The starting design was an antibody Fv, its heavy chain (HC) and light chain (LC) modelled against the cell cycle regulator GcrA from Nitrobacteraceae. All structures and binding outcomes here came from prediction, and none was measured in an assay.

Target: MMPLIRPWSAEESEKLKAMAEAGASPIKIAAAMKRNVQAVRRQANRLGISLPTTRETRKRQRALEAEATRSSA

Starting design: VH: EVQLAESGGGLVQPGGSLRLSCAASGFTFSDYAMHWVRQVTGNGLEWVSTISDGGSTYYSDSVKGRFTVSRENAKNALFLQINGLRAGDTAVYYCARGGIGVRSYFALWGRGTLVTVSS VL: DIQMTQSPSSLSASLGDRVTITCRASQTVGFSVNWYQQKPGKAPKLLIYGTAVLAIGVPSRFSGSGSGTDFTLTISSLQPEDFATYYCQQGYDTSSLTFGQGTRLEIK

The predicted pose of the binder on its target:
């Protein structure tokens, strides 16, 4: 049985671009858009959109975690 | 530990000047856009100024010509020179950091420094 | 400047309630809306960026949605620690960032 292919609307592609420009990781984008990470990566590649690398993602994630801890104290 | 700490607030006469400082630690300061955001006690937030990681400066219309933002990356320090002060400039001034190469939001905030312009 | 108008200005809700706060932009801001929480005597804290992306450490009961001019922040089940003022902020015009006027949330 072939899996269903869910196409990307123009609005969804603009949302992906905006989240990528805001520095969201592929995992975070996938969660926010309710898509799997590979679908996000493939669409970003089709659109020529750079997504943060795993190292950049971990760096940003650690920085945001430190900020969240400070803010809640 | 990642921190921002503002200083330099105080009581000043109308028309006077202050220089606000923000000391940053625990991160690579030069990678980030830095911002000033202010808040009148009991009221909302107002963006004041931004300096990008590349040194480009931006100001809200309410402060253009009177305020100057600067940074010294070697000292991990952000500054705001505030001149021609008016009653409407009375507020808590926050230092804030953006994301890496992202200046559309304020991810890390200091605790603020109070500027009071007496009448 | 792009004006951001929040609604309501204040509300009271019970623990466990679903709470929705709205933010309207005076012109399109695409998907570039961010949300902050501020508790009395504290600095603001980033909750959501890029309309719907949760900041690190933010509980999953917080969510955001919207596009263009109309945006919402939703708390799916209100907890005691959610008593705060909430601000939206547009990041579309990065040369003139603006906040909504705030929404004060009180717990009954």
């Amino acid at each position: 049985m072939m899996p269903l292919i869910r196409p990307w609307s123009a609005e969804e592609s603009e949302k992906l671009k905006a989240m990528a420009e805001a520095g969201a990781s592929p995992i975070k984008i996938a969660a926010a858009m309710k898509r799997n990470v590979q679908a996000v990566r493939r669409q970003a590649n089709r659109l020529g959109i750079s997504l943060p690398t795993t190292r950049e993602t971990r760096k940003r994630q650690r920085a945001l975690e430190a900020e969240a801890t400070r803010s809640s104290a | 530990e990642v921190q921002l700490a503002e200083s330099g607030g105080g009581l000043v006469q109308p028309g006077g000047s202050l220089r606000l400082s923000c000391a940053a630690s625990g991160f690579t300061f030069s990678d980030y856009a830095m911002h000033w955001v202010r808040q009148v006690t009991g009221n909302g937030l107002e963006w004041v100024s931004t300096i990008s990681d590349g040194g480009s400066t931006y100001y809200s219309d309410s402060v253009k010509g009177r305020f100057t933002v600067s940074r010294e990356n070697a000292k991990n320090a952000l500054f705001l020179q505030i001149n021609g002060l008016r009653a409407g400039d009375t507020a808590v001034y926050y230092c804030a950091r953006g994301g890496i190469g992202v200046r559309s939001y304020f991810a890390l905030w200091g605790r603020g420094t109070l500027v009071t312009v007496s009448s | 400047d792009i004006q951001m108008t929040q609604s309501p200005s204040s509300l009271s809700a019970s623990l466990g309630d679903r709470v929705t706060i709205t933010c309207r932009a005076s012109q399109t801001v695409g998907f570039s809306v961010n949300w902050y929480q501020q508790k009395p005597g504290k600095a603001p804290k980033l909750l959501i960026y890029g309309t719907a992306v949760l900041a690190i450490g933010v509980p999953s009961r917080f969510s955001g949605s919207g596009s263009g001019t109309d945006f919402t922040l939703t708390i799916s089940s209100l907890q005691p620690e959610d008593f705060a003022t909430y601000y939206c902020q547009q990041g579309y015009d990065t040369s003139s960032l603006t906040f909504g006027q705030g929404t004060r949330l009180e717990i009954k």

Numbering runs sequentially along each chain, and residues without a chain label are the target's. The Fv sat across two regions. LC F31, LC Y49, LC V53, HC V102 and HC Y105 covered a patch between E11 and K28, where two helices flank a short loop. Toward the target's C terminus, HC D31 and HC R97 formed salt bridges with K59 and E67, while HC I100, HC L108 and LC I56 added packing.

## Mutant 1: HC 105

Consider Y to R at HC position 105, in CDR-H3, where the tyrosine lay against A22 and hydrogen-bonded to its backbone. Predicted affinity was lowered relative to the starting design. The complex could not be placed reliably. Arginine can donate hydrogen bonds, but probably made a poor replacement for a flat ring over an alanine.

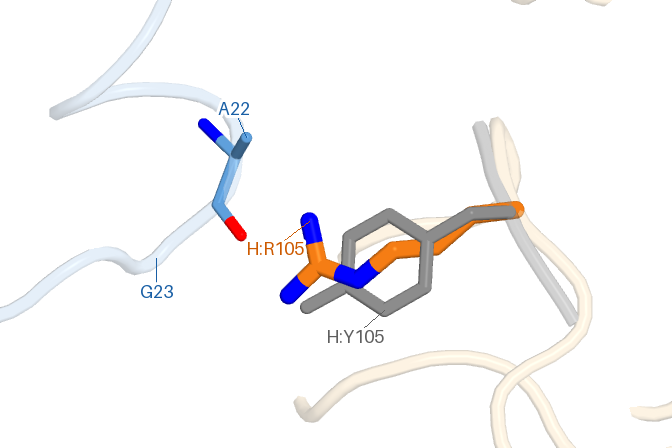
Y to R at HC 105 on the earlier pose near A22 and G23, with the old side chain gray, the new one orange and target residues blue. Here and below, any dashes link polar atoms that lie close in one sampled model; the discussion ignores those that don't recur across predictions.

## Mutant 2: LC 53

V to N at LC position 53 replaced a CDR-L2 valine nestled among M19, A24 and K28. The predicted effect on binding was unfavorable. No dependable pose emerged, plausibly because an amide is costly to bury against nonpolar side chains and a lysine's aliphatic stem.

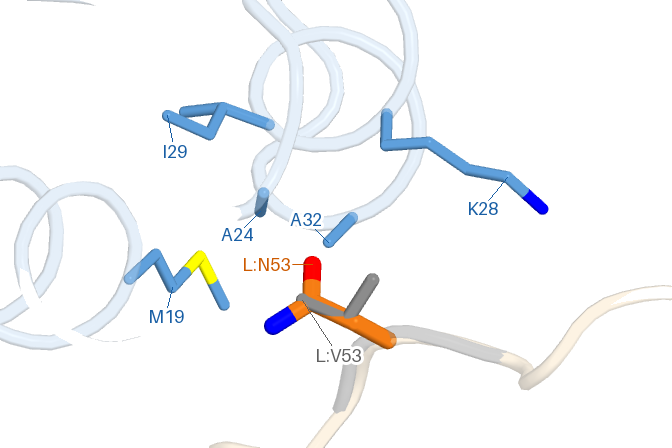
V to N at LC 53, overlaid on the earlier pose beside M19, A24 and K28.

## Mutant 3: LC 52

With A to L at LC position 52, where alanine grazed K15, M19 and A32, predicted affinity declined. The docking became uncertain, suggesting that those light contacts left too little room for leucine.

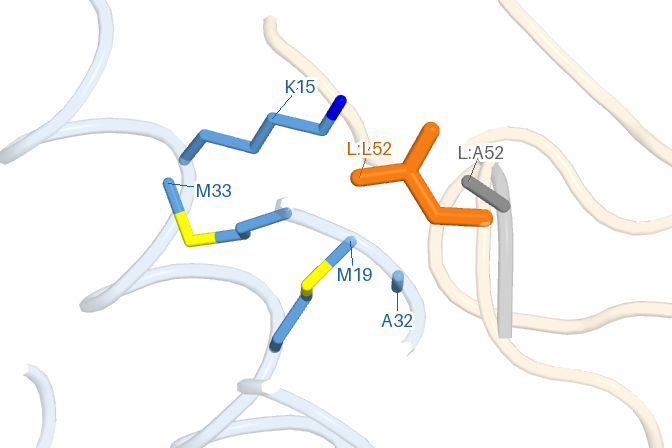
A to L at LC 52, overlaid on the earlier pose near K15, M19 and A32.

## Mutant 4: LC 49

Next came Y to I at LC position 49, a framework tyrosine resting on A22 and A24. Computed affinity was lowered, and no convincing arrangement was found. A branched side chain probably could not cover these small residues as a ring did.

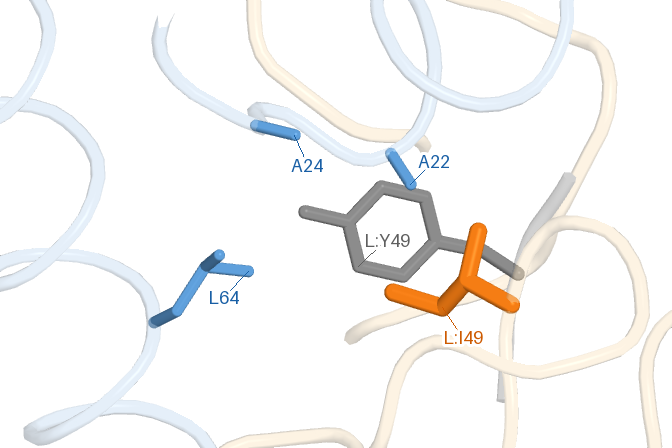
Y to I at LC 49, with A22, A24 and L64.

## Mutant 5: LC 54

L to I at LC position 54 altered a residue whose backbone hydrogen-bonded to K28. The prediction was neutral, so the starting design remained the current lead. The bond survived, as expected of a main-chain interaction, and HC V2 picked up a contact with E67.

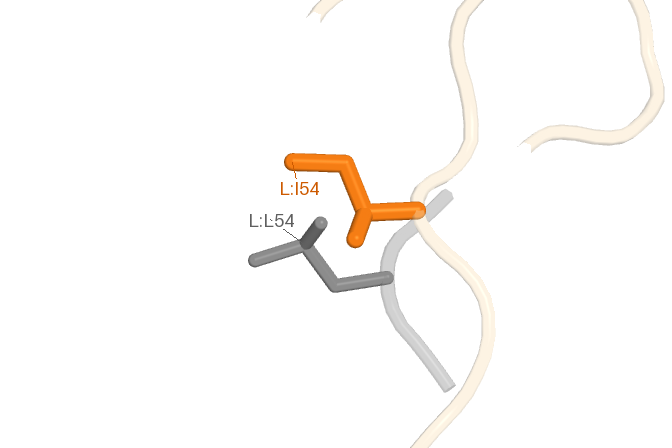
L to I at LC 54, with no target residue close enough to draw.

## Mutant 6: HC 32 and 97

This mutant paired Y to F at HC position 32, which brushed A63, with R to P at HC position 97, the partner of E67. Predicted affinity declined, and the pose was unresolved. Proline cannot form the salt bridge and might distort the base of CDR-H3, but neither substitution was tested alone.

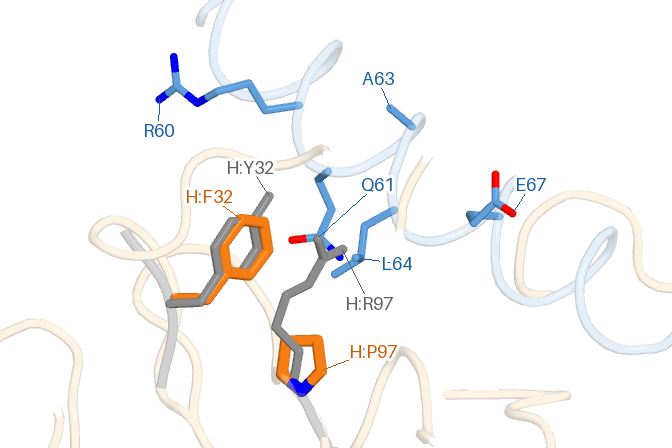
Y to F at HC 32 and R to P at HC 97, with A63, L64 and E67.

## Mutant 7: HC 99

Consider G to K at HC position 99, a CDR-H3 glycine with no consistent target contact. Predicted affinity was raised substantially, and this mutant became the current lead. The lysine hydrogen-bonded to the backbone of G23, and the Fv settled into a different pose. Its long side chain presumably reached a carbonyl left accessible in the target's loop, helping anchor the Fv there.

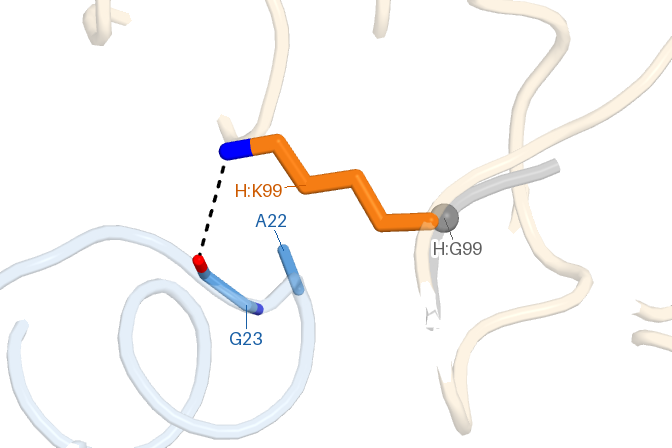
G to K at HC 99 near A22 and G23, with the old binder superposed on the new pose.

## Mutant 8: HC 100

I to D at HC position 100 changed a residue that, in the current lead, no longer held a stable contact. The computed effect was unfavorable. Aspartate found no partner either, despite R60 nearby, so the contacts did not explain the loss.

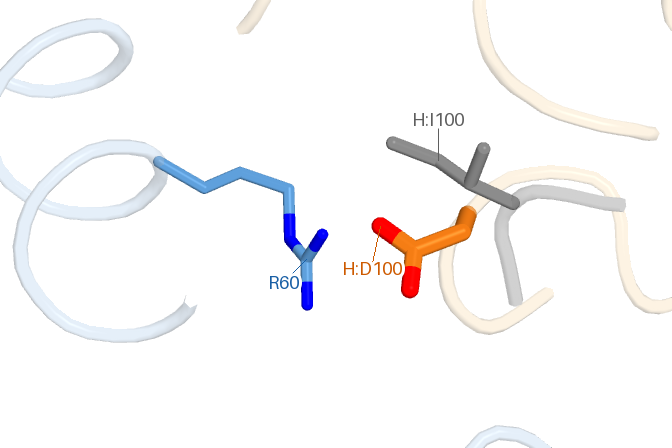
I to D at HC 100, with R60.

## Mutant 9: LC 55 and 56

Here A to P at LC position 55 accompanied I to V at LC position 56, both only skimming K28. Predicted affinity held steady, and the pair was not kept. The new residues touched K28 just as lightly, consistent with a tolerant edge of the interface.

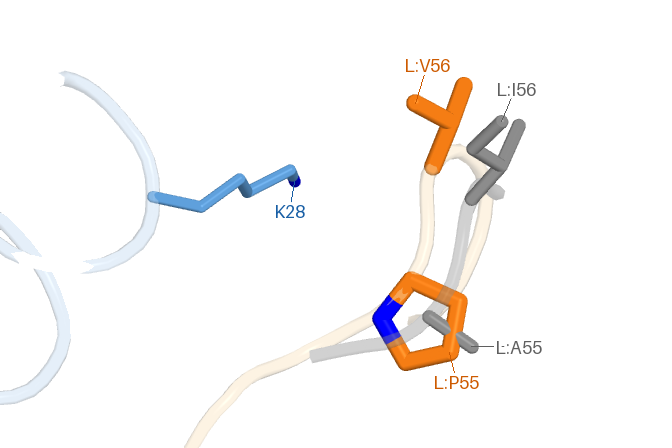
A to P at LC 55 and I to V at LC 56, with K28.

## Mutant 10: LC 50

Take G to Y at LC position 50, a CDR-L2 glycine in slight contact with M19. Modelled affinity was sharply lowered. The Fv had no reliable placement, most likely because the ring could not fit so close to the target helix.

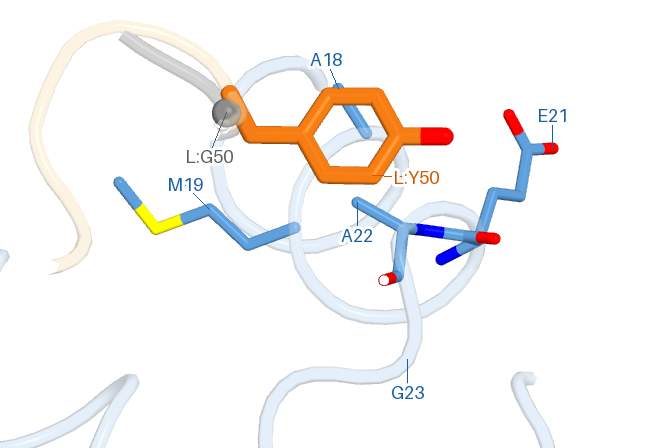
G to Y at LC 50, overlaid on the earlier pose near A18, M19 and A22.

## Mutant 11: LC 52

A to D at LC position 52 replaced the alanine then grazing M19 and A32. The prediction was strongly unfavorable, with no trustworthy pose. Although K15 lay nearby, crowding a carboxylate against nonpolar residues probably cost more than any charge pairing could repay.

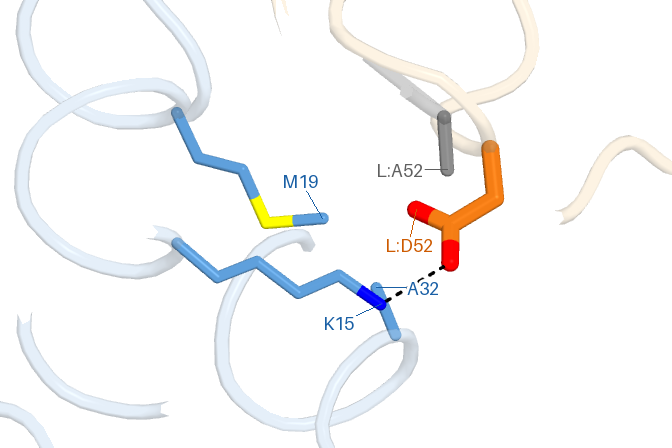
A to D at LC 52, with K15, M19 and A32.

## Mutant 12: HC 100

For I to P at HC position 100, where isoleucine lacked a steady partner, predicted affinity improved. This became the current lead, retaining HC K99. Proline made no lasting contact itself, but HC K99 now also packed against G23. The ring may have restrained CDR-H3 in a shape that presented the lysine better.

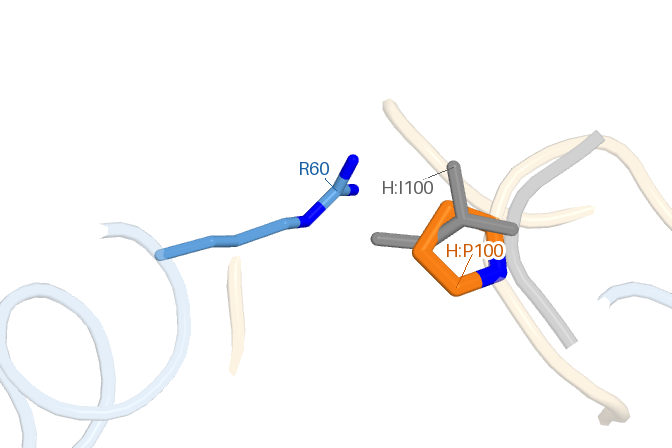
I to P at HC 100, with R60.

## Mutant 13: HC 100 and LC 52

P to V at HC position 100, which stood clear of the target, was combined with A to S at LC position 52, lightly touching K15, M19 and A32. Predicted affinity was greatly lowered. Serine hydrogen-bonded to K15, valine stayed unengaged, and the Fv moved. Lost loop rigidity, a hydroxyl in a snug site, or both could have outweighed the new bond.

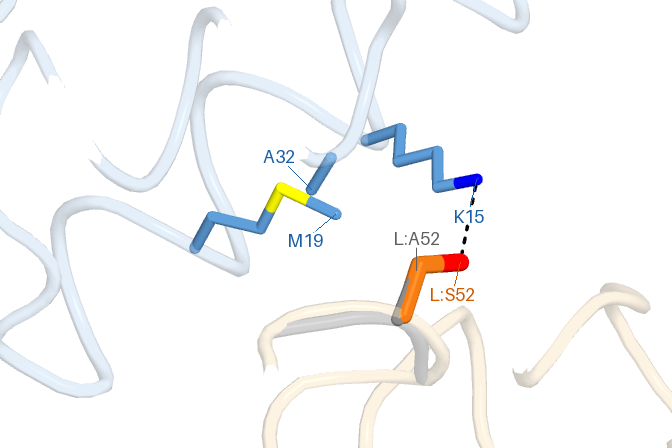
A to S at LC 52 near K15, M19 and A32, with the old binder superposed on the new pose.

## Mutant 14: HC 102

V to I at HC position 102 enlarged a CDR-H3 residue seated against A22. The computed effect was unfavorable. Isoleucine still met A22, but the pose changed and LC F31 gained contact with A18. The extra carbon may have nudged the Fv from its better fit.

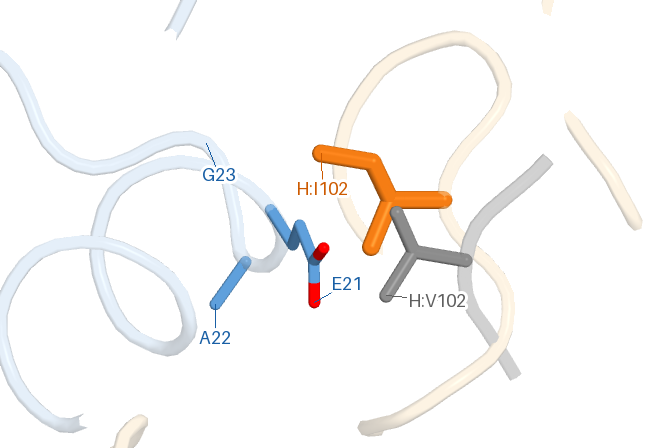
V to I at HC 102, with E21, A22 and G23.

## Mutant 15: HC 102

With V to L at HC position 102, replacing the same valine over A22, predicted affinity declined steeply. Again the A22 contact persisted, the Fv moved and LC F31 met A18. Leucine both adds bulk and branches farther out, which may explain why it fared worse than isoleucine.

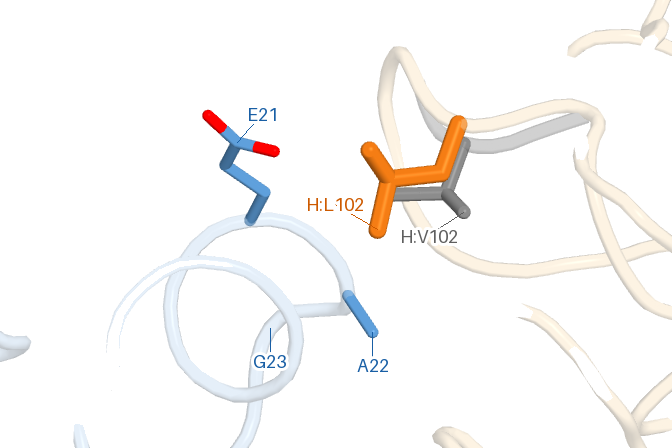
V to L at HC 102 near E21, A22 and G23, with the old binder superposed on the new pose.

## Mutant 16: LC 49 and 52

Consider Y to F at LC position 49, over A22 and A24, together with A to L at LC position 52, at the fringe of K15, M19 and A32. Predicted affinity was markedly lowered. Phenylalanine kept the ring's contacts, leucine pressed against M19, and LC F31 reached A18 in an altered pose. Leucine was the likelier cause, having fared poorly alone, though the lost hydroxyl may also have mattered.

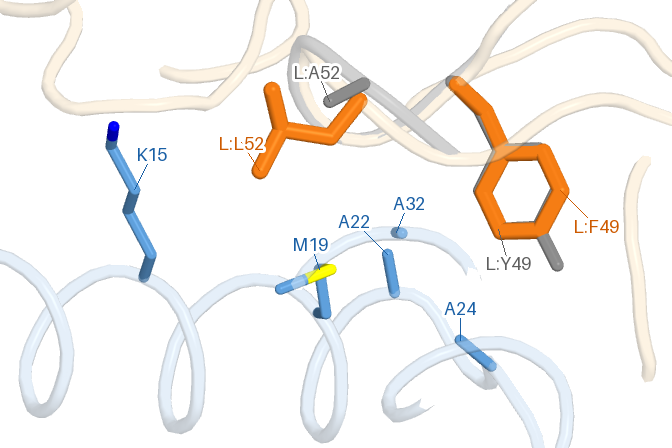
Y to F at LC 49 and A to L at LC 52 near M19, A22 and A24, with the old binder superposed on the new pose.

## Mutant 17: LC 50 and 54

G to A at LC position 50, just touching M19, came with L to F at LC position 54, bonded through its backbone to K28. The prediction was favorable, and both were kept. The pose adjusted, alanine packed against M19, and phenylalanine preserved the backbone bond. A methyl plausibly filled a gap too small for tyrosine, but the gain could not be assigned to either substitution alone.

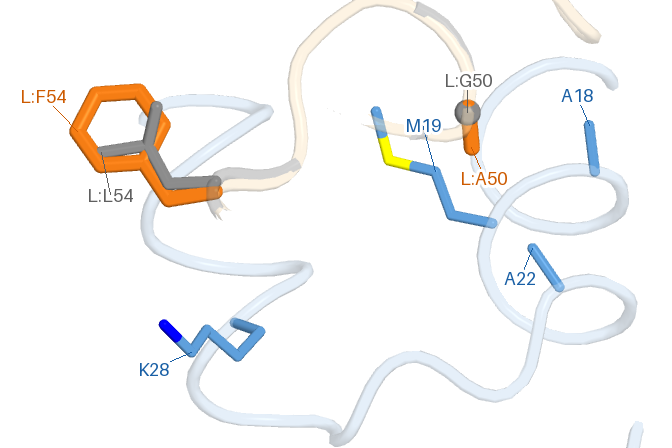
G to A at LC 50 and L to F at LC 54 near M19 and K28, with the old binder superposed on the new pose.

## The resulting design

Mutant 17 was the best overall, carrying HC K99, HC P100, LC A50 and LC F54. It was predicted to bind far better than the starting design, through a confidently modelled interface that no longer included the C-terminal contacts.

Final design: VH: EVQLAESGGGLVQPGGSLRLSCAASGFTFSDYAMHWVRQVTGNGLEWVSTISDGGSTYYSDSVKGRFTVSRENAKNALFLQINGLRAGDTAVYYCARGKPGVRSYFALWGRGTLVTVSS VL: DIQMTQSPSSLSASLGDRVTITCRASQTVGFSVNWYQQKPGKAPKLLIYATAVFAIGVPSRFSGSGSGTDFTLTISSLQPEDFATYYCQQGYDTSSLTFGQGTRLEIK

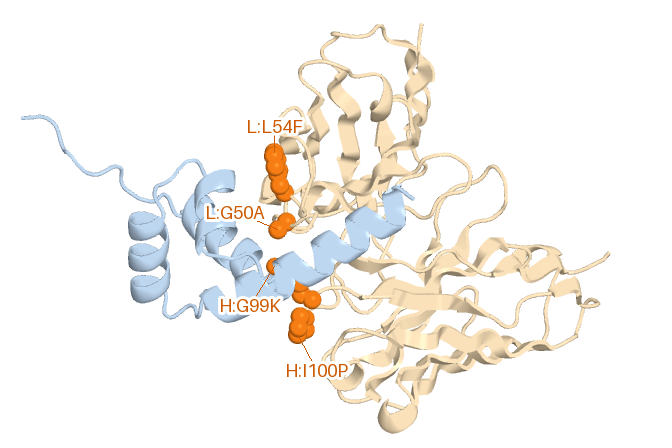
The whole final complex, with the target pale blue, the binder pale orange and side chains that differ from the start as orange spheres.

The predictions favored a close, largely nonpolar fit around M19, A22 and A24, secured by hydrogen bonds to the target's loop and its edge. In CDR-H3, that meant lysine at HC 99 reaching the G23 backbone, proline beside it at HC 100, and compact valine at HC 102 and tyrosine at HC 105 over A22. On the light chain, they favored tyrosine at LC 49, small residues such as alanine at LC 50 and 52, and nonpolar valine at LC 53. LC F31, never varied, covered E11, E14 and K15, while LC 54 bonded to K28 through its backbone and accepted several hydrophobic side chains.

They disfavored bulk at LC 50, LC 52 and HC 102, charged or polar groups at LC 52 and 53, aspartate at HC 100, and loss of the rings at LC 49 and HC 105. An added contact did not by itself improve predicted binding to this tightly fitted patch.